# Editing a minibinder against a DUF5615 family PIN-like protein

The target is a DUF5615 family PIN-like protein from Synechococcales.

Target sequence: MHVGLAGAKDAAVFAHALARDQIVVTVNVGDFIRLAATIEVHPGVIALREAGLSAEQQWLRVQSACQLIQQRKDTDLINRVLEIQSEAVDVWHEIPAS

Starting minibinder, 94 residues: SKSSKKYSKKAQKEIKEIKERRKKRAESGKQEAIINVGGDDDDDEEIKKIAKEMAKEASVKVSVNKKKGQNLLIFDPPNLKAFAEVAKKKAKKQ

Here is the predicted structure of the unmutated complex.
Amino acid sequence: MHVGLAGAKDAAVFAHALARDQIVVTVNVGDFIRLAATIEVHPGVIALREAGLSAEQQWLRVQSACQLIQQRKDTDLINRVLEIQSEAVDVWHEIPAS
Amino acid sequence: SKSSKKYSKKAQKEIKEIKERRKKRAESGKQEAIINVGGDDDDDEEIKKIAKEMAKEASVKVSVNKKKGQNLLIFDPPNLKAFAEVAKKKAKKQ
Repeated sequence: MHVGLAGAKDAAVFAHALARDQIVVTVNVGDFIRLAATIEVHPGVIALREAGLSAEQQWLRVQSACQLIQQRKDTDLINRVLEIQSEAVDVWHEIPAS
Repeated sequence: SKSSKKYSKKAQKEIKEIKERRKKRAESGKQEAIINVGGDDDDDEEIKKIAKEMAKEASVKVSVNKKKGQNLLIFDPPNLKAFAEVAKKKAKKQ
């Protein structure tokens, strides 16, 4: 087993998403905030803060995130992390900060 | 630039290129979502069913990536409505 495989998996997923301009949706909030901070441009991250969510609960949180994004005229998450802390609580980060 | 002196010229160019590629993919209907959940095996079949429904209804390529200890979903942002509607439908089937 190579050293750093756990971090390498997250970095590889992030690189894959970057190459395709895809938004990453993750429950590994800290890891992806750190990854987003290491680059100048990324297509966006939706981060689910709650631990231990079932697949159904993750879908509900993603639904909430989609609704929040659609309510904004600007659906572009470039260099933003949308953190969903609960069904009713969200935080928008600009990472990397300019 | 107007509001962008906080990003380098290289970054500004890259942002523009990302927006252009997203626009082109949205116009072509070629979008991709990857659904990755770290749940029980029973969740695999339901997630695969949802992925197939999204691909059919929203013209989005949806991939499911299941790995233990990883909960990662990746999808193209232009068509979030279809994704939300499939998730809402699944919640009602409880």

Binding has not been measured here, and every structure and outcome below is a computed prediction.

## 1. I50→M

Binder I50, in helix 2, rests against target W59. What would you anticipate for binding from I50→M?

Result: Essentially no predicted change, so the starting design remains the parent, the design on which the next edit is made. Methionine meets the same tryptophan, suggesting that either hydrophobic side chain serves in this setting.

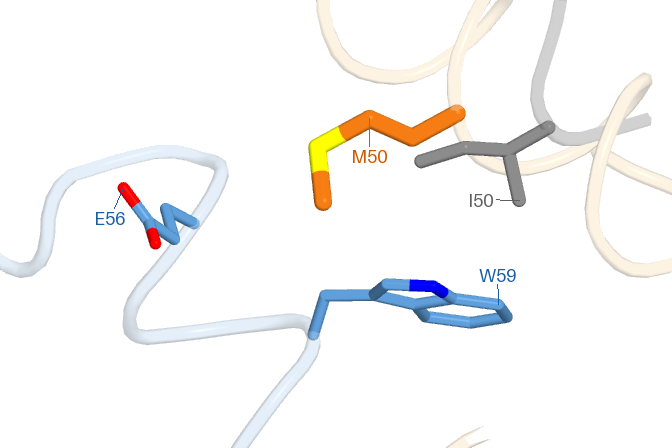
I50→M, with the old side chain in grey, the new one in orange, and target E56 and W59 in blue. Each close-up shows one of several predicted models, with close polar atoms joined by dashes; the text goes by what most predictions agree on, which may be fewer bonds.

## 2. R22→W

In helix 1, binder R22 lies against target D21 and P43, hydrogen-bonds to their backbones and forms a salt bridge with target D76. Is R22→W favourable or unfavourable for binding?

Result: Strongly favourable in the prediction, and this variant becomes the parent. Tryptophan keeps the hydrogen bond to target D21 and covers target D21, P43, D76 and I78. Burying its broad ring probably outweighs losing the salt bridge and the bond to P43. Elsewhere, binder E57 gains a hydrogen bond to target W59.

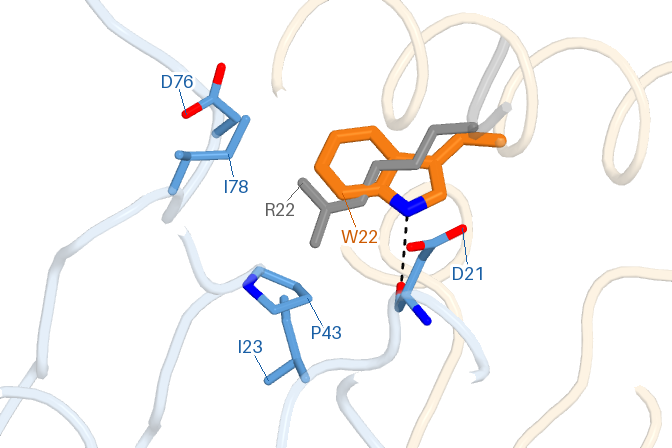
R22→W beside target D21, I23, P43, D76 and I78.

## 3. L73→F

Binder L73, in strand 3, pairs backbone to backbone with target V25, while its side chain touches target V25 and V62. How does L73→F compare with the parent?

Result: It probably underperforms and is dropped. Phenylalanine keeps these contacts and also reaches target Q58 and W59, but binder E57 loses its bond to W59. The ring may be too bulky for a site that fits leucine.

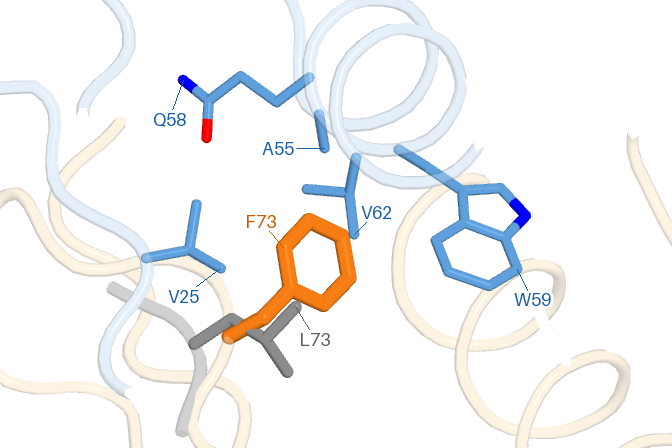
L73→F among target V25, Q58, W59 and V62.

## 4. A87→L

Binder A87, in helix 3, sits against target Q63 and Q67. Does A87→L bring stronger binding than the parent's?

Result: No, predicted binding weakens, so alanine stays. Leucine touches target W59, V62 and Q63, while binder I50 and E57 lose their hold on the same target helix. A larger side chain seems to disturb the close fit between the helices.

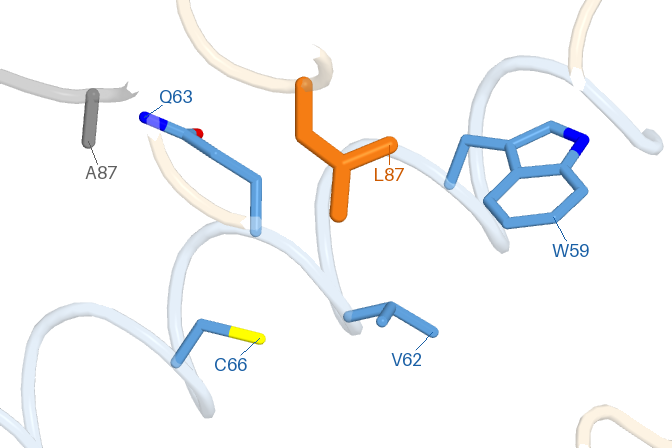
A87→L near target W59, V62, Q63 and C66, with the old binder overlaid on the new pose.

## 5. L80→F

Binder L80, in helix 3, nestles among target I23, C66 and I69. If we introduce L80→F, should we expect the binder to improve?

Result: No, expect a decline, and leucine is kept. The ring holds the same partners and extends to target Q70 and L77, but the salt bridge from binder E32 to target R20 disappears. Making room for phenylalanine may cost more than its added reach provides.

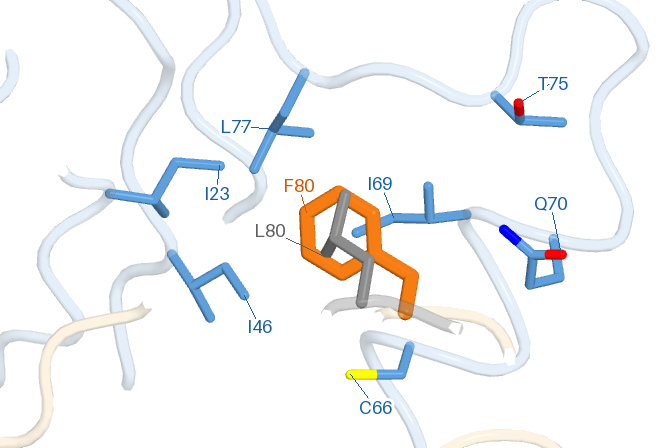
L80→F with target I23, C66, I69, Q70 and L77.

## 6. L73→I

Binder L73 joins strand 3 to the backbone of target V25 and contacts target V25 and V62. What outcome would you anticipate from swapping it for its isomer, L73→I?

Result: A predicted decline, leaving the parent unchanged. Isoleucine loses the backbone bond and both valine contacts, and only grazes target I23. It branches closer to the backbone than leucine, so shape appears to matter here as well as hydrophobicity.

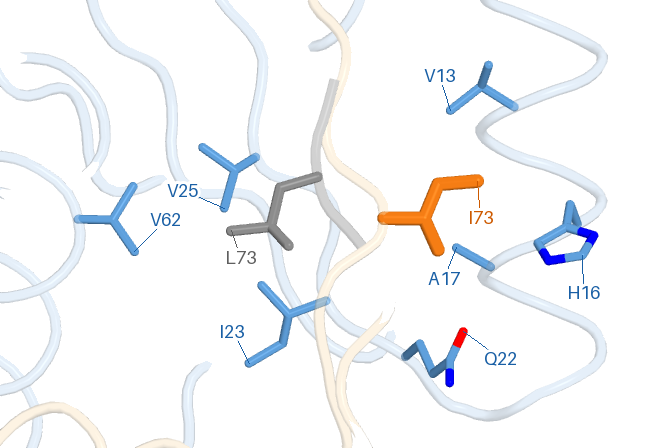
L73→I near target I23, V25 and V62.

## 7. E57→K

Binder E57, in helix 2, hydrogen-bonds to target W59. Is the charge reversal E57→K favourable or unfavourable?

Result: Unfavourable, as modelled, and it is not kept. Lysine has no lasting contact with the target, the binder shifts, and the backbone bond between binder L73 and target V25 gives way to one between binder I74 and target I23. A likely cause is that lysine cannot accept a hydrogen bond from the tryptophan ring's NH.

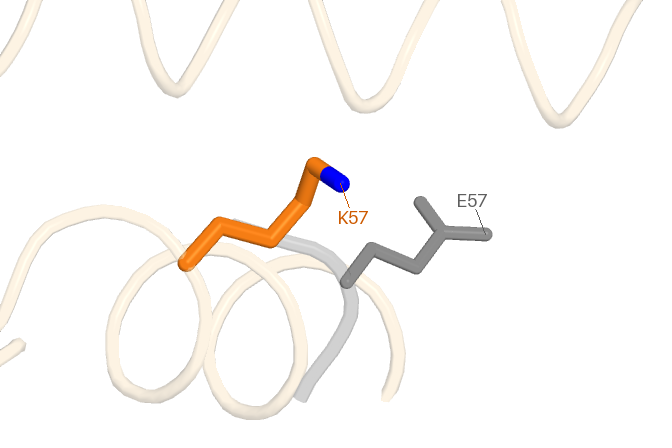
E57→K, with the old binder overlaid on the new pose and no target residue near enough to draw.

## 8. K90→E

Binder K90, in helix 3, leans on target Q63 and hydrogen-bonds to it. How does K90→E fare against the parent?

Result: It probably underperforms by a wide margin, so lysine stays. Glutamate touches target W59 instead, and the binder moves, breaking the contacts made by its I50 and E57. Lysine's long, hydrogen-bond-donating side chain may help hold helix 3 in register.

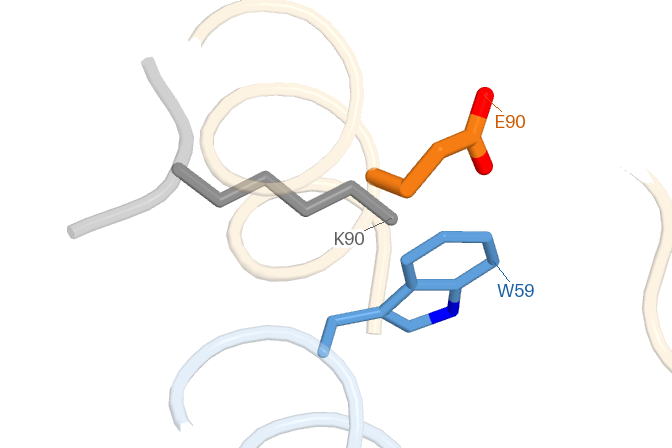
K90→E beside target W59, with the old binder superimposed on the new pose.

## 9. L73→R

The side chain of binder L73 extends from strand 3 onto target V25 and V62. Does L73→R strengthen binding?

Result: No, predicted binding weakens greatly, and the edit is discarded. Arginine keeps the backbone pairing and hydrogen-bonds to target Q58, but leaves V62, while binder F75 no longer lies against target I23. The new bond probably cannot repay the cost of placing a charge in a hydrophobic patch.

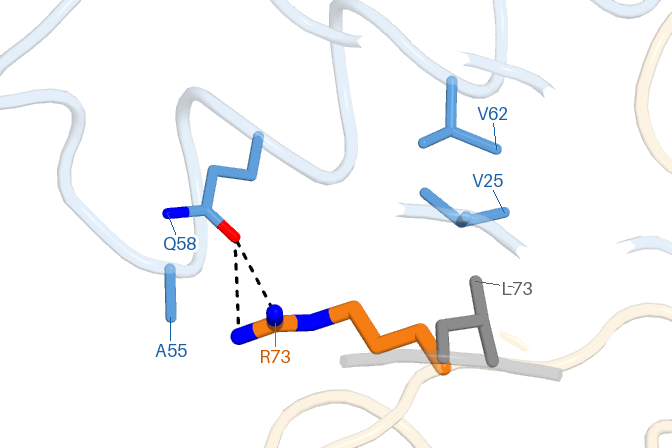
L73→R among target V25, A55, Q58 and V62.

## 10. F83→R

Binder F83, in helix 3, presses against target W59 and C66. Should we expect F83→R to improve the binder?

Result: No, expect a steep decline, so the parent stands. Arginine reaches the same residues, but binder E57 loses its bond to target W59 and binder V86 leaves target Q63. A flexible, charged chain is probably a poor substitute for an aromatic ring on this nonpolar surface.

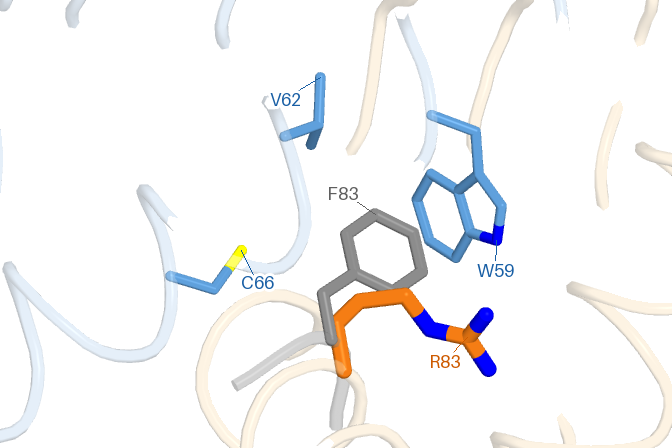
F83→R facing target W59, V62 and C66.

## 11. A84→V

Binder A84, in helix 3, is close against target C66, Q67 and Q70. What would you anticipate from A84→V?

Result: A large predicted decline, and alanine is retained. Valine has the same neighbours, yet binder E32 loses its salt bridge to target R20 and binder I50 parts from target A55 and E56. Valine may wedge the helices apart, and it is also less suited to a helix than alanine.

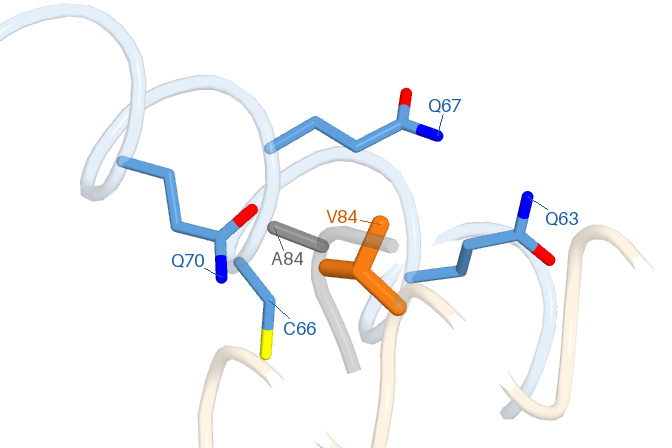
A84→V against target Q63, C66, Q67 and Q70.

## 12. I50→M

In the present parent, which carries W22, binder I50 in helix 2 touches target A55 and E56. Is I50→M favourable or unfavourable in this setting?

Result: Unfavourable in the prediction, so isoleucine stays. Methionine keeps target E56 but trades A55 for W59, which may be a poorer fit. The same edit looks neutral in the starting design, so an edit's effect can depend on its parent.

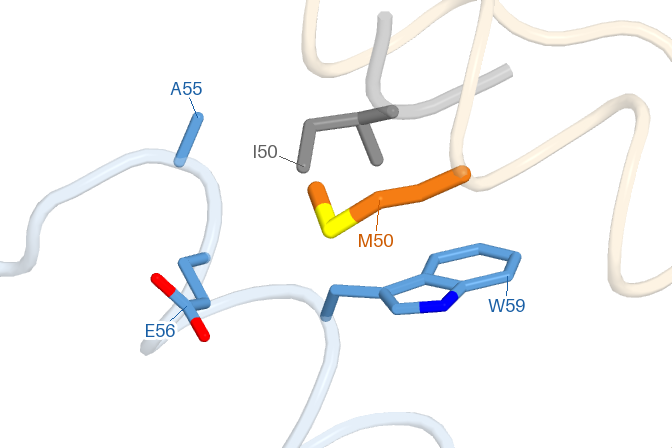
I50→M beside target A55, E56 and W59.

## 13. K81→R

Binder K81, in helix 3, only brushes target Q70. How does K81→R compare with the parent?

Result: It probably matches the parent and is not carried forward. Arginine's contact is just as slight, as might be expected of a like-charged swap at the rim. The binder's own Q70 gains hydrogen bonds to target D10 and N28, with no evident benefit.

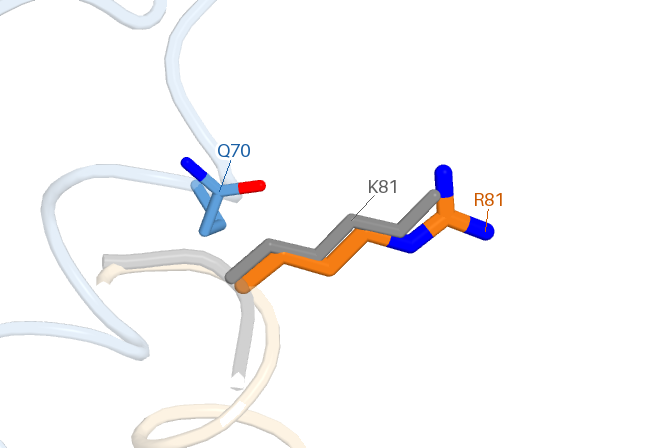
K81→R near target Q70.

## 14. L72→N

Binder L72, in strand 3, lies against target V13. Does L72→N bring stronger binding than the parent's?

Result: Yes, stronger binding is predicted, and this variant becomes the parent. Asparagine only skims target V13 and V25, so the contacts do not explain the gain. One possibility is that a small polar residue suits a partly exposed position better.

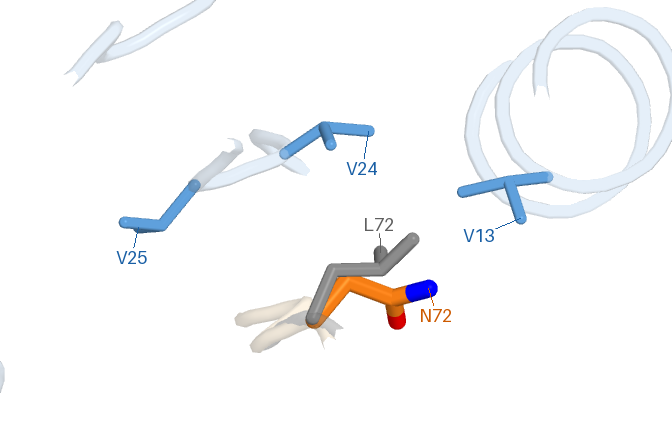
L72→N near target V13, V24 and V25.

## 15. L73→F

With N72 now beside it in strand 3, binder L73 still pairs with the backbone of target V25 and touches target V25 and V62. Should we expect L73→F to improve this parent?

Result: No, expect a large decline, and leucine stays. The ring reaches target Q58 and W59 but leaves V62, while binder F75 loses target I46 and binder W22 loses target D76. Extra bulk again seems to unsettle the fit elsewhere.

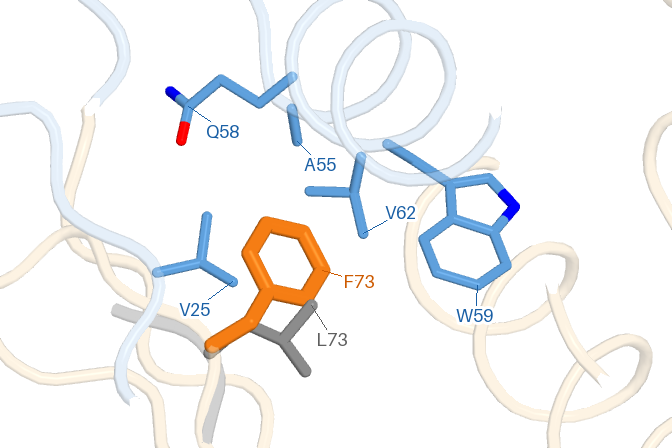
L73→F with target V25, A55, Q58, W59 and V62.

## 16. F83→Y

The ring of binder F83, in helix 3, meets target W59 and C66. What outcome would you anticipate from F83→Y?

Result: A predicted improvement, making this variant the parent. Tyrosine preserves both contacts, although binder W22 slips off target P43. The added hydroxyl shows no hydrogen bond to the target, so the contacts leave the gain unexplained. It may give the ring a more water-compatible edge while keeping the aromatic face that arginine lacks.

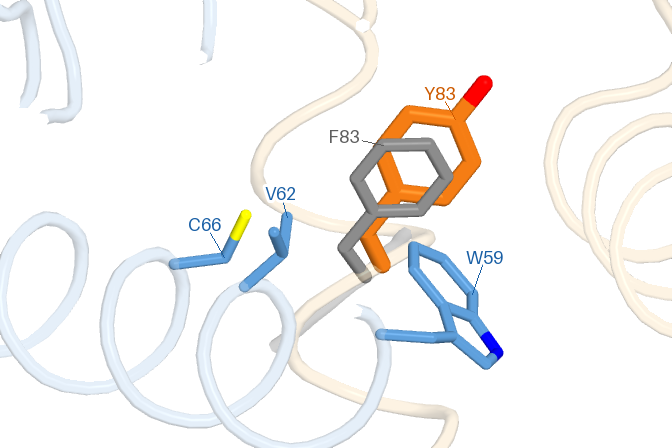
F83→Y facing target W59, V62 and C66.

## 17. N65→I

Binder N65, in strand 2, makes no consistent contact with the target. Is N65→I favourable or unfavourable for binding?

Result: Strongly unfavourable, as computed, so asparagine is kept. Isoleucine does not engage the target either, and a new contact between binder I74 and target A17 hardly explains the drop. The edit may disturb the binder's own fold.

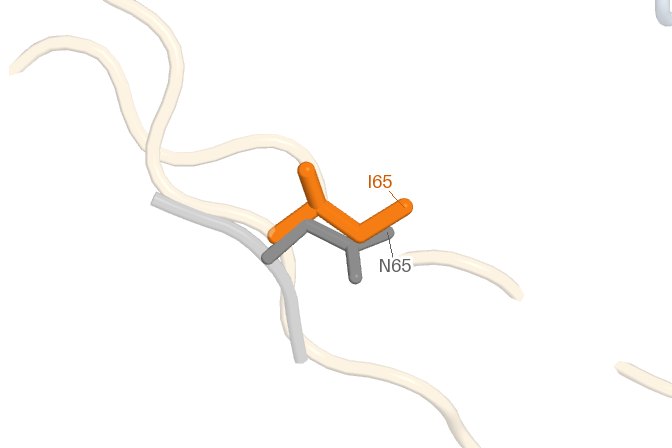
N65→I, with no target residue close enough to show.

## Which design comes out best?

The best design carries R22→W, L72→N and F83→Y. It is predicted to be far better than the starting design, and its interface is modelled with confidence.

Final sequence: SKSSKKYSKKAQKEIKEIKERWKKRAESGKQEAIINVGGDDDDDEEIKKIAKEMAKEASVKVSVNKKKGQNNLIFDPPNLKAYAEVAKKKAKKQ

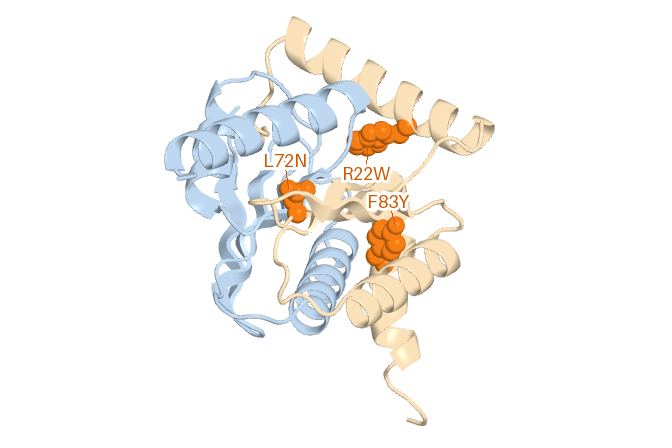
The final complex, with the target in pale blue, the binder in pale orange and the side chains that differ from the start as orange spheres.

## What does this target want from a binder?

In binder helix 1, the predictions favour tryptophan over arginine at position 22, where it bonds to the backbone of target D21 and covers target D76 and I78. Binder K19 and R21 supply nearby salt bridges to target D76 and D21, respectively.

In strand 3, they favour backbone pairing of binder L73 and F75 with target V25 and I23. Position 73 prefers leucine to the bulkier phenylalanine, the differently branched isoleucine and the charged arginine. Its neighbour at 72 does better as asparagine than as leucine, despite little contact.

Against the target helix running through W59, Q63 and C66, they favour a close match of sizes in binder helix 3: leucine at 80, an aromatic ring at 83, preferably tyrosine, and small alanines at 84 and 87. Binder helix 2 adds hydrophobic contacts and a hydrogen-bond acceptor for target W59, a role filled by binder E53 in the final design.

The predictions argue against enlarging binder positions 73, 80, 84 or 87, putting arginine at 73 or 83, reversing the charge at 57 or 90, and placing isoleucine at 65. A side chain that reaches more of the target is not necessarily an improvement, since contacts elsewhere are often lost along the way.